Target, a putative nucleotidyltransferase from Desulfosporosinus: MKGGIRITSIETKLLHRLEHLDEGQKNELLEFADGLIKSKGLPPVQDVLSLEDIKNTIVPYCTEYPIRKIGIFGSYARGEADEESDIDLVIEFDGEIGLLAFSGLKARLETSLKRKVDLAEPVTMFERIRTNMEKEVIVIYEKNNNDTCS

Starting binder: SEFEELFEAVQSAEPEDIVDASDRLIRAFEESVDEIEPGSEEMREMLMYMDRLHNYVSRNVEDEKERKRLNAKLRQLFLRALSR

Predicted starting complex, target first:
Amino acid sequence: MKGGIRITSIETKLLHRLEHLDEGQKNELLEFADGLIKSKGLPPVQDVLSLEDIKNTIVPYCTEYPIRKIGIFGSYARGEADEESDIDLVIEFDGEIGLLAFSGLKARLETSLKRKVDLAEPVTMFERIRTNMEKEVIVIYEKNNNDTCS
Amino acid sequence: SEFEELFEAVQSAEPEDIVDASDRLIRAFEESVDEIEPGSEEMREMLMYMDRLHNYVSRNVEDEKERKRLNAKLRQLFLRALSR
Repeated sequence: MKGGIRITSIETKLLHRLEHLDEGQKNELLEFADGLIKSKGLPPVQDVLSLEDIKNTIVPYCTEYPIRKIGIFGSYARGEADEESDIDLVIEFDGEIGLLAFSGLKARLETSLKRKVDLAEPVTMFERIRTNMEKEVIVIYEKNNNDTCS
Repeated sequence: SEFEELFEAVQSAEPEDIVDASDRLIRAFEESVDEIEPGSEEMREMLMYMDRLHNYVSRNVEDEKERKRLNAKLRQLFLRALSR
């Protein structure tokens, strides 16, 4: 009796058929599969968010708060996230933000994304950690500054 | 309390000493944040002094690099305390 990934010919056939479907058709299949899961009395599947969904959720906050730059790093940036993964964000501010406003931003992001969110600032990272983050970070918002001559 | 005494030291510091005094208080927060009982009066006092220090640093630390560093540490500690 072995644990591990089980790959069957049916899963392989499904993958081949997906190659012929557009995104709308794939969404119809997801809805059908969700319906089957619900009919079995199972809890809803929580999917891994796409980077585009994360970006579209976060960008509106970037005009409400003094955010200069924000990026995704960690498992989401590496394509290794699963349904249990936290969303690791690195953020830079270009104005003052108080402690309550900062904690409120984290809480609002968690509510909107329905995931735990780790907010990190580059200045508080140990150098090794910051260097590793910089190798993988995907910038999702950066405010245009007028200092383009540097 | 230790936080009160350390914050008074920040307020009394000469301008060239504010950063070092602030780092001492921050270190006290770092050492305490996981040891203080959630919801206690001591936890509320620590959160209050974190906020006071943040405001003081914002108004009195002229070096932008040091001001940003200190305030980022305070934000990180504040989140850590609240997650308790």

The site on the target combines helical residues (L99, L100, F102, S103, K106, V123, T124), strand residues (E92, F93, L119, A120) and loop residues (E96, I97, G98, E121). The 84-residue binder meets it with H54 and S58 on its third helix and R69, A72, R75, F78 and L79 on its fourth. Nothing here was tested at the bench: all structures and effects on binding are computed. Each round makes substitutions in the best binder so far, called the parent sequence.

## Round 1: positions 72, 73 and 75

What does A72->I/K73->R/R75->H do? Binder A72 rests on target E121, and K73 grazes T124. R75 lies against target F93, I97, L99 and F102 and forms a salt bridge with E121.

Result: The variant underperforms in silico and is dropped. I72 extends to target V123 and T124, while R73 makes no lasting contact. H75 hydrogen-bonds to E121 and the I97 backbone but gives up F93 and the salt bridge. Elsewhere, binder R67 and N71 replace S58 at target E96. The lost charge pair may outweigh the additions.

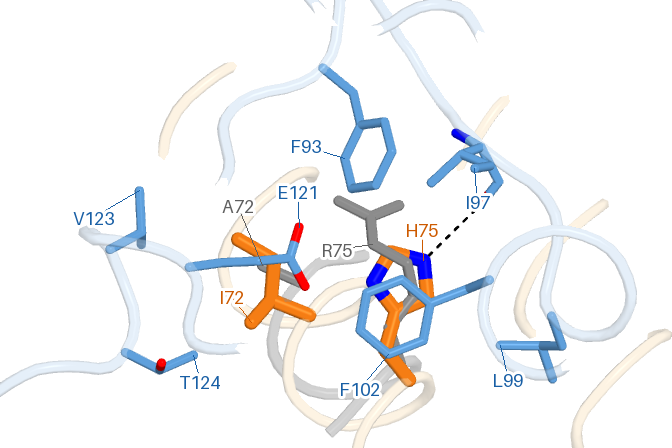
R75->H and A72->I near target F102, E121 and V123, with old side chains in gray, new ones in orange and target residues in blue. The close-ups each come from a single predicted structure, whose polar contacts are dashed; the discussion ignores those that don't recur across predictions.

## Round 2: positions 54, 59 and 69

How does H54->F/R59->K/R69->K fare? Binder H54 hydrogen-bonds to the target's I97 backbone and touches L99. R59 has no steady partner, and R69 leans on target V123.

Result: Predicted binding is improved, and this becomes the parent sequence. F54 lies over target G98 and L99, K59 stays free and K69 keeps V123. A nonpolar ring may suit this patch enough to offset losing the hydrogen bonds from binder H54 and S58, though no substitution is tested alone.

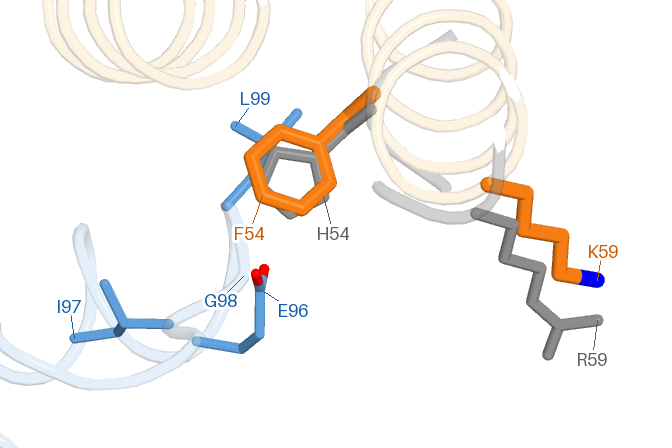
H54->F and R59->K, with target E96, I97, G98 and L99.

## Round 3: positions 75 and 82

What follows from R75->F/L82->K? In the new parent, binder R75 contacts target I97, L99 and F102, hydrogen-bonds to the I97 backbone and pairs with E121. L82 only brushes target S103.

Result: The pair is predicted to weaken binding sharply, and no reliable complex emerges. Phenylalanine offers nonpolar surface but neither a charge nor a side-chain hydrogen-bond donor, a likely cause.

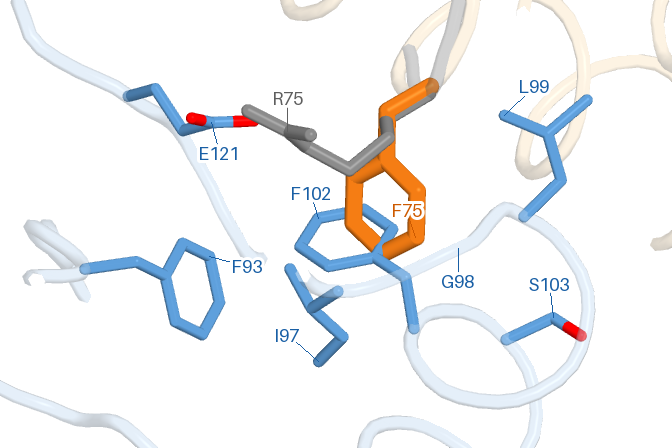
R75->F overlaid on the parent's pose, near target I97, F102 and E121.

## Round 4: positions 75 and 79

And R75->F/L79->M? Alongside the arginine that pairs with target E121, this replaces a leucine that sits against target F102, S103 and K106.

Result: Predicted binding is greatly reduced, with the binder's placement uncertain. R75->F is common to this round and the previous one, which strengthens the suspicion against it.

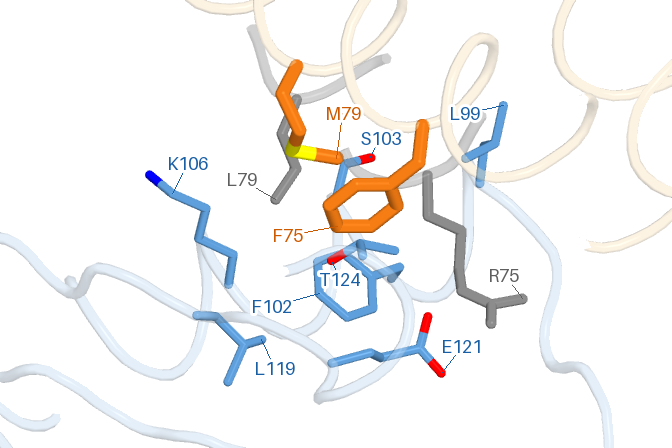
R75->F and L79->M among target F102, S103, K106 and E121.

## Round 5: positions 51 and 72

What is the effect of D51->Q/A72->M? Binder D51 skims target L99, and A72 sits against E121.

Result: This variant underperforms badly in silico. Q51 lightly touches target L99 and L100. M72 reaches V123 and T124 as well as E121, while binder K69 loses V123. The larger side chain may crowd a place where the helix needs to approach closely.

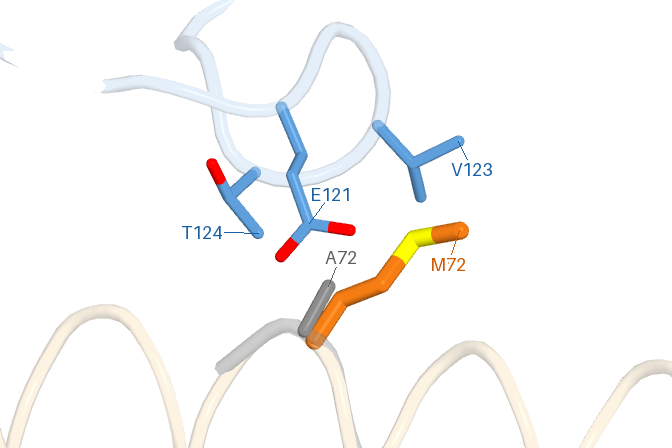
A72->M beside target E121, V123 and T124.

## Round 6: positions 42, 54 and 79

Where does E42->D/F54->H/L79->V lead? Binder E42 has no steady target contact, F54 covers target G98 and L99, and L79 meets F102, S103 and K106.

Result: Predicted binding is essentially unchanged, so the parent sequence stays. D42 remains free, H54 and S58 recover their original hydrogen bonds, and V79 keeps the leucine's partners. Histidine and valine both seem tolerated, although opposing effects could be cancelling.

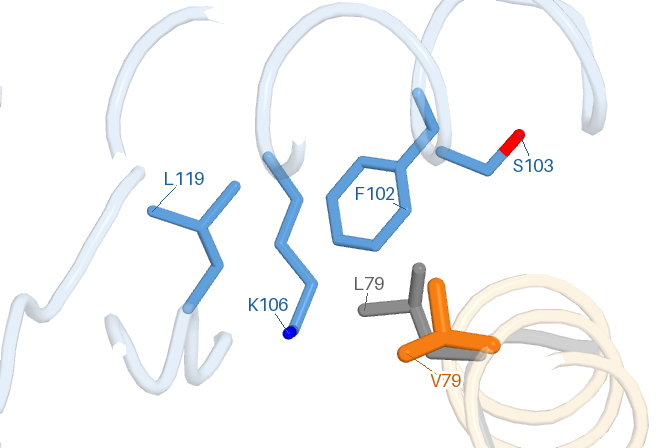
L79->V with target F102, S103, K106 and L119.

## Round 7: positions 68 and 75

What happens with K68->A/R75->G? Binder K68 just reaches target V123, while R75 spans I97, L99, F102 and E121.

Result: These substitutions are expected to hurt severely, and the model finds no convincing arrangement. Glycine removes everything the arginine side chain offered and tends to loosen helices; either could contribute.

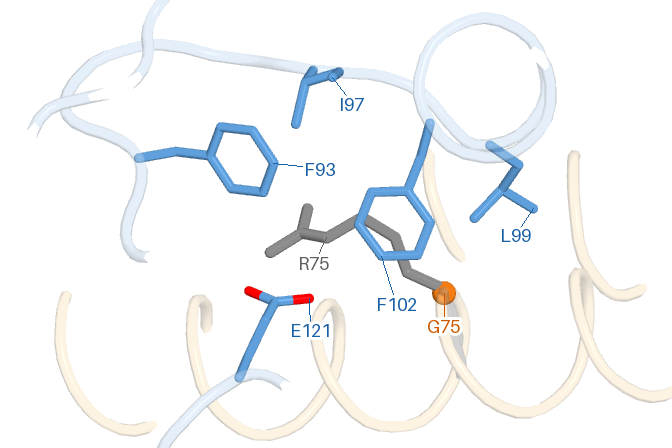
R75->G overlaid on the parent's pose, with target I97, L99, F102 and E121.

## Round 8: positions 72, 73 and 78

How does the binder respond to A72->H/K73->T/F78->M? A72 touches target E121, K73 grazes T124, and F78 lies across L99, L100 and S103.

Result: Predicted binding falls steeply, leaving no trustworthy interface to inspect. Added bulk at 72 or loss of the ring at 78 could be responsible, and threonine is also less favorable in a helix.

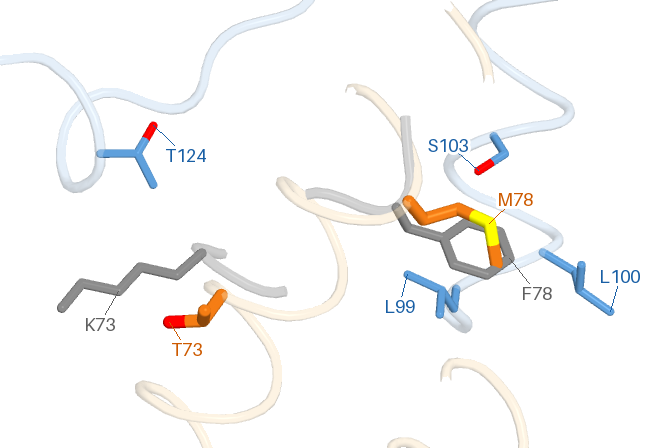
F78->M and K73->T near target L99, L100, S103 and T124.

## Round 9: positions 51 and 78

What comes of D51->Q/F78->Y? Binder D51 is at the fringe of target L99, and F78 covers L99, L100 and S103.

Result: Predicted binding is about the same, and neither substitution is kept. Y78 retains the ring's partners and Q51 brushes target L99 and L100, though binder A72 loses contact with E121. Since D51->Q appears harmless here, A72->M is the likelier cause of the drop in round 5.

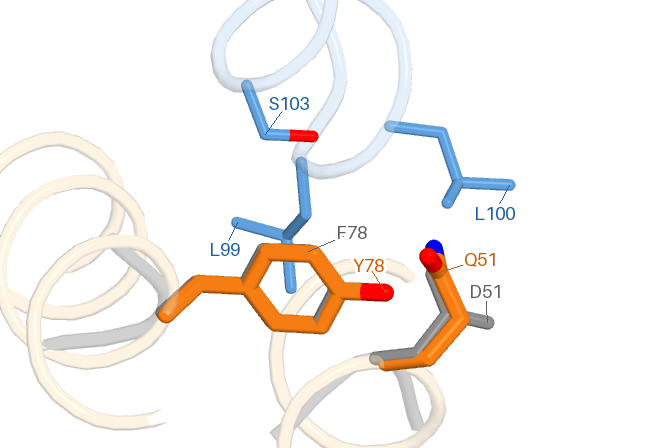
F78->Y and D51->Q with target L99, L100 and S103.

## Round 10: positions 72 and 75

What does A72->Q/R75->N bring? Both original residues meet target E121, alanine by close contact and arginine through its salt bridge.

Result: The variant underperforms by a wide margin in silico and has no dependable binding mode. Asparagine can donate hydrogen bonds, but it is short and neutral, so it probably cannot span the site as arginine does. Glutamine may add crowding.

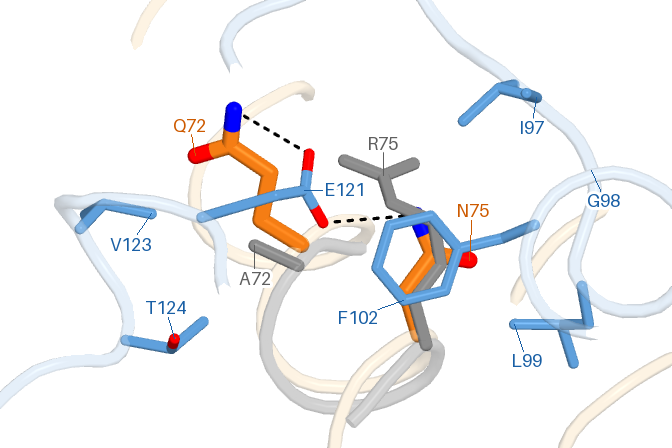
R75->N and A72->Q near target I97, F102, E121 and V123.

## Round 11: positions 54 and 72

How does F54->L/A72->L compare? Binder F54 rests on target G98 and L99, and A72 on E121.

Result: The two leucines are predicted to weaken binding greatly, and the complex cannot be modelled with confidence. R75 is still present, so it is not sufficient by itself. Crowding at 72 would fit earlier rounds, but the missing ring at 54 may also matter.

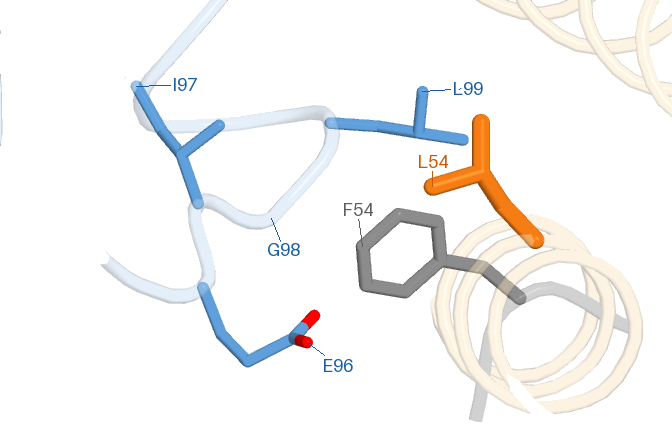
F54->L beside target E96, I97, G98 and L99.

## Round 12: positions 51, 69 and 75

What about D51->I/K69->M/R75->V? Binder D51 skims target L99, K69 leans on V123, and R75 links the I97 backbone to E121.

Result: Predicted binding is much reduced, with no well-defined placement. Three charged side chains become nonpolar, and valine can make neither of arginine's polar links. Although much of this site is hydrophobic, that property alone seems insufficient.

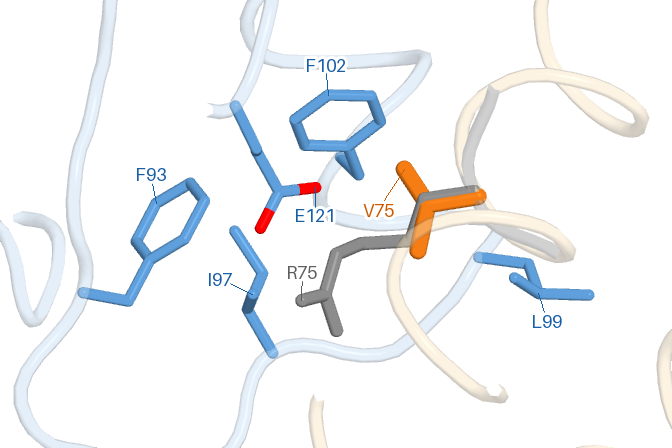
R75->V overlaid on the parent's pose, near target F93, I97, F102 and E121.

## Round 13: positions 72, 73 and 75

What results from A72->S/K73->R/R75->A? Binder A72 and R75 both contact target E121, R75 also meets I97, L99 and F102, and K73 brushes T124.

Result: The combination is expected to hurt heavily and yields no credible complex. Alanine suits helices, so the missing arginine side chain is a better explanation than a loosened backbone. An arginine at 73 evidently does not compensate.

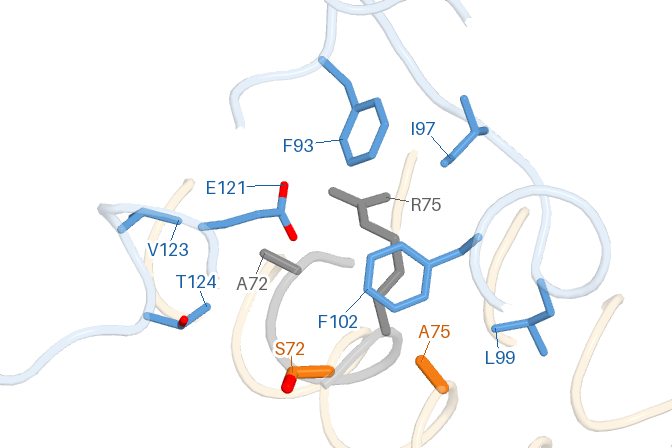
R75->A and A72->S with target I97, F102, E121 and V123.

## Round 14: positions 54, 69 and 78

How does F54->Y/K69->R/F78->Y perform? Binder F54 touches target G98 and L99, K69 touches V123, and F78 touches L99, L100 and S103.

Result: It underperforms the parent sequence in silico. Y54 adds hydrogen bonds to target E96 and the I97 backbone, and R69 keeps V123. However, Y78 loses L100, and binder R75 loses its own bond to the I97 backbone. Y54 may be competing with R75, so new hydrogen bonds need not be a net gain.

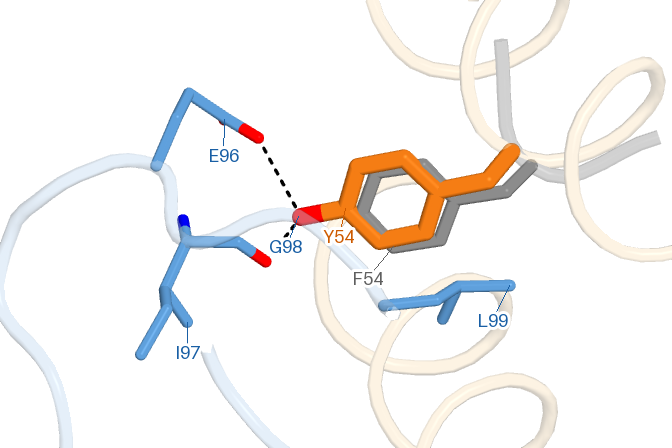
F54->Y next to target E96, I97, G98 and L99.

## Round 15: positions 75, 78 and 82

What is the outcome of R75->P/F78->M/L82->F? Binder R75 pairs with target E121 beside F102, F78 covers L99, L100 and S103, and L82 grazes S103.

Result: Predicted binding drops drastically, and the binder's position is unresolved. Proline removes the arginine's contacts and probably distorts the fourth helix, so little can be learned about the other two substitutions.

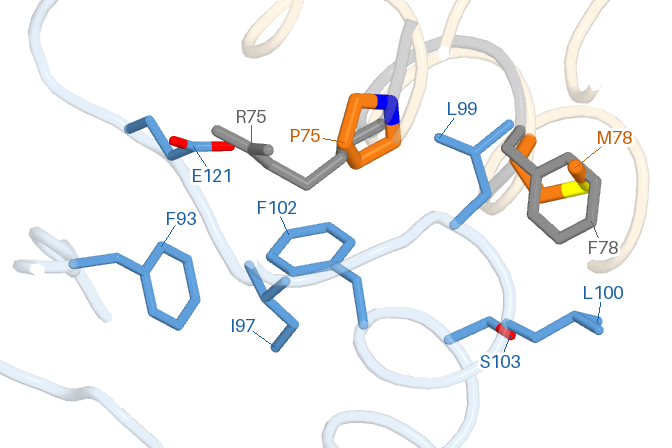
R75->P and F78->M overlaid on the parent's pose, near target L99, L100, F102 and E121.

## Round 16: positions 68 and 79

What does K68->Y/L79->V change? Binder K68 makes only glancing contact with target V123, and L79 sits against F102, S103 and K106.

Result: The pair is predicted to strengthen binding and becomes the parent sequence. Y68 lies against target F93 and V123 and hydrogen-bonds to the F93 backbone. V79 keeps the leucine's partners, and binder Q76 gains a hydrogen bond to target E121. Tyrosine plausibly extends the interface, while the shorter valine may let the helix settle; their shares are not separated.

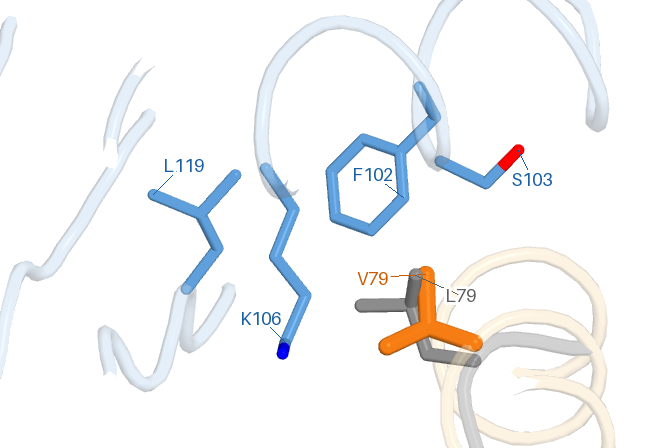
L79->V facing target F102, S103, K106 and L119.

## Round 17: positions 72, 75 and 76

What follows from A72->M/R75->H/Q76->R? All three original residues contact target E121. R75 also meets I97, L99 and F102, while Q76 hydrogen-bonds to the L119 backbone and touches T124.

Result: Predicted binding is far weaker, with no reliable bound structure. The whole group around target E121 is altered, and an arginine at 76 apparently cannot rescue it.

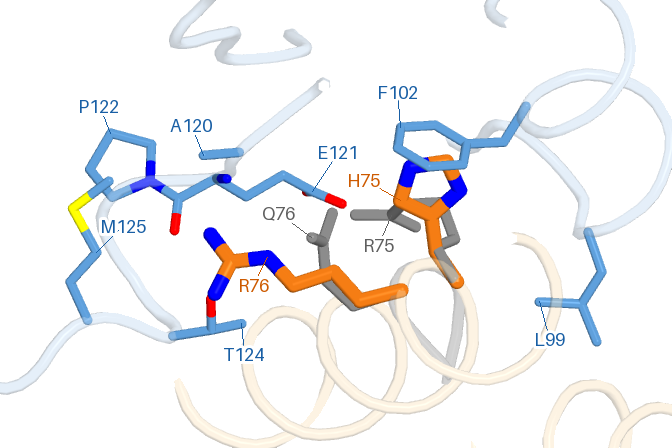
R75->H and Q76->R overlaid on the parent's pose, near target F102, E121 and T124.

## The best design and what the target wants

The best design comes from round 16 and carries H54->F/R59->K/K68->Y/R69->K/L79->V. It far outperforms the starting binder in silico, and its interface is modelled with confidence.

Final sequence: SEFEELFEAVQSAEPEDIVDASDRLIRAFEESVDEIEPGSEEMREMLMYMDRLFNYVSKNVEDEKERYKLNAKLRQLFVRALSR

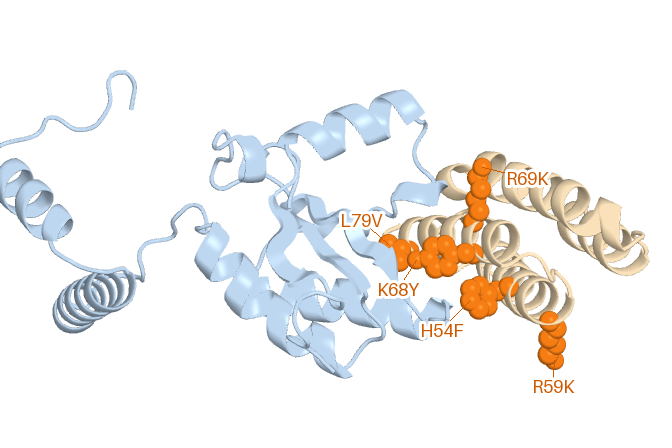
The final complex, with the target in pale blue, the binder in pale orange and side chains that differ from the start as orange spheres.

The predictions favor an interface carried by the binder's fourth helix and centered on R75. Its long side chain lies along target I97, L99 and F102, while its charged tip pairs with E121 and hydrogen-bonds to the I97 backbone. Beside it, they favor a small alanine at 72 and a glutamine at 76 that bonds to target E121 and the L119 backbone. Every variant replacing R75 or A72 underperforms, though always with other substitutions present.

Around this center, the predictions favor rings on nonpolar patches: Y68 on target F93 and V123, F54 on G98 and L99, and F78 on L99, L100 and S103. Histidine at 54 and tyrosine at 78 each appear tolerable in some combinations. Position 79 suits valine or leucine against target F102, S103 and K106, and K69 supplies further contact with V123.

They argue against shortening or neutralizing R75, adding bulk at 72, putting glycine or proline in the contact helix, and adding hydrogen bonds at the expense of those R75 already makes.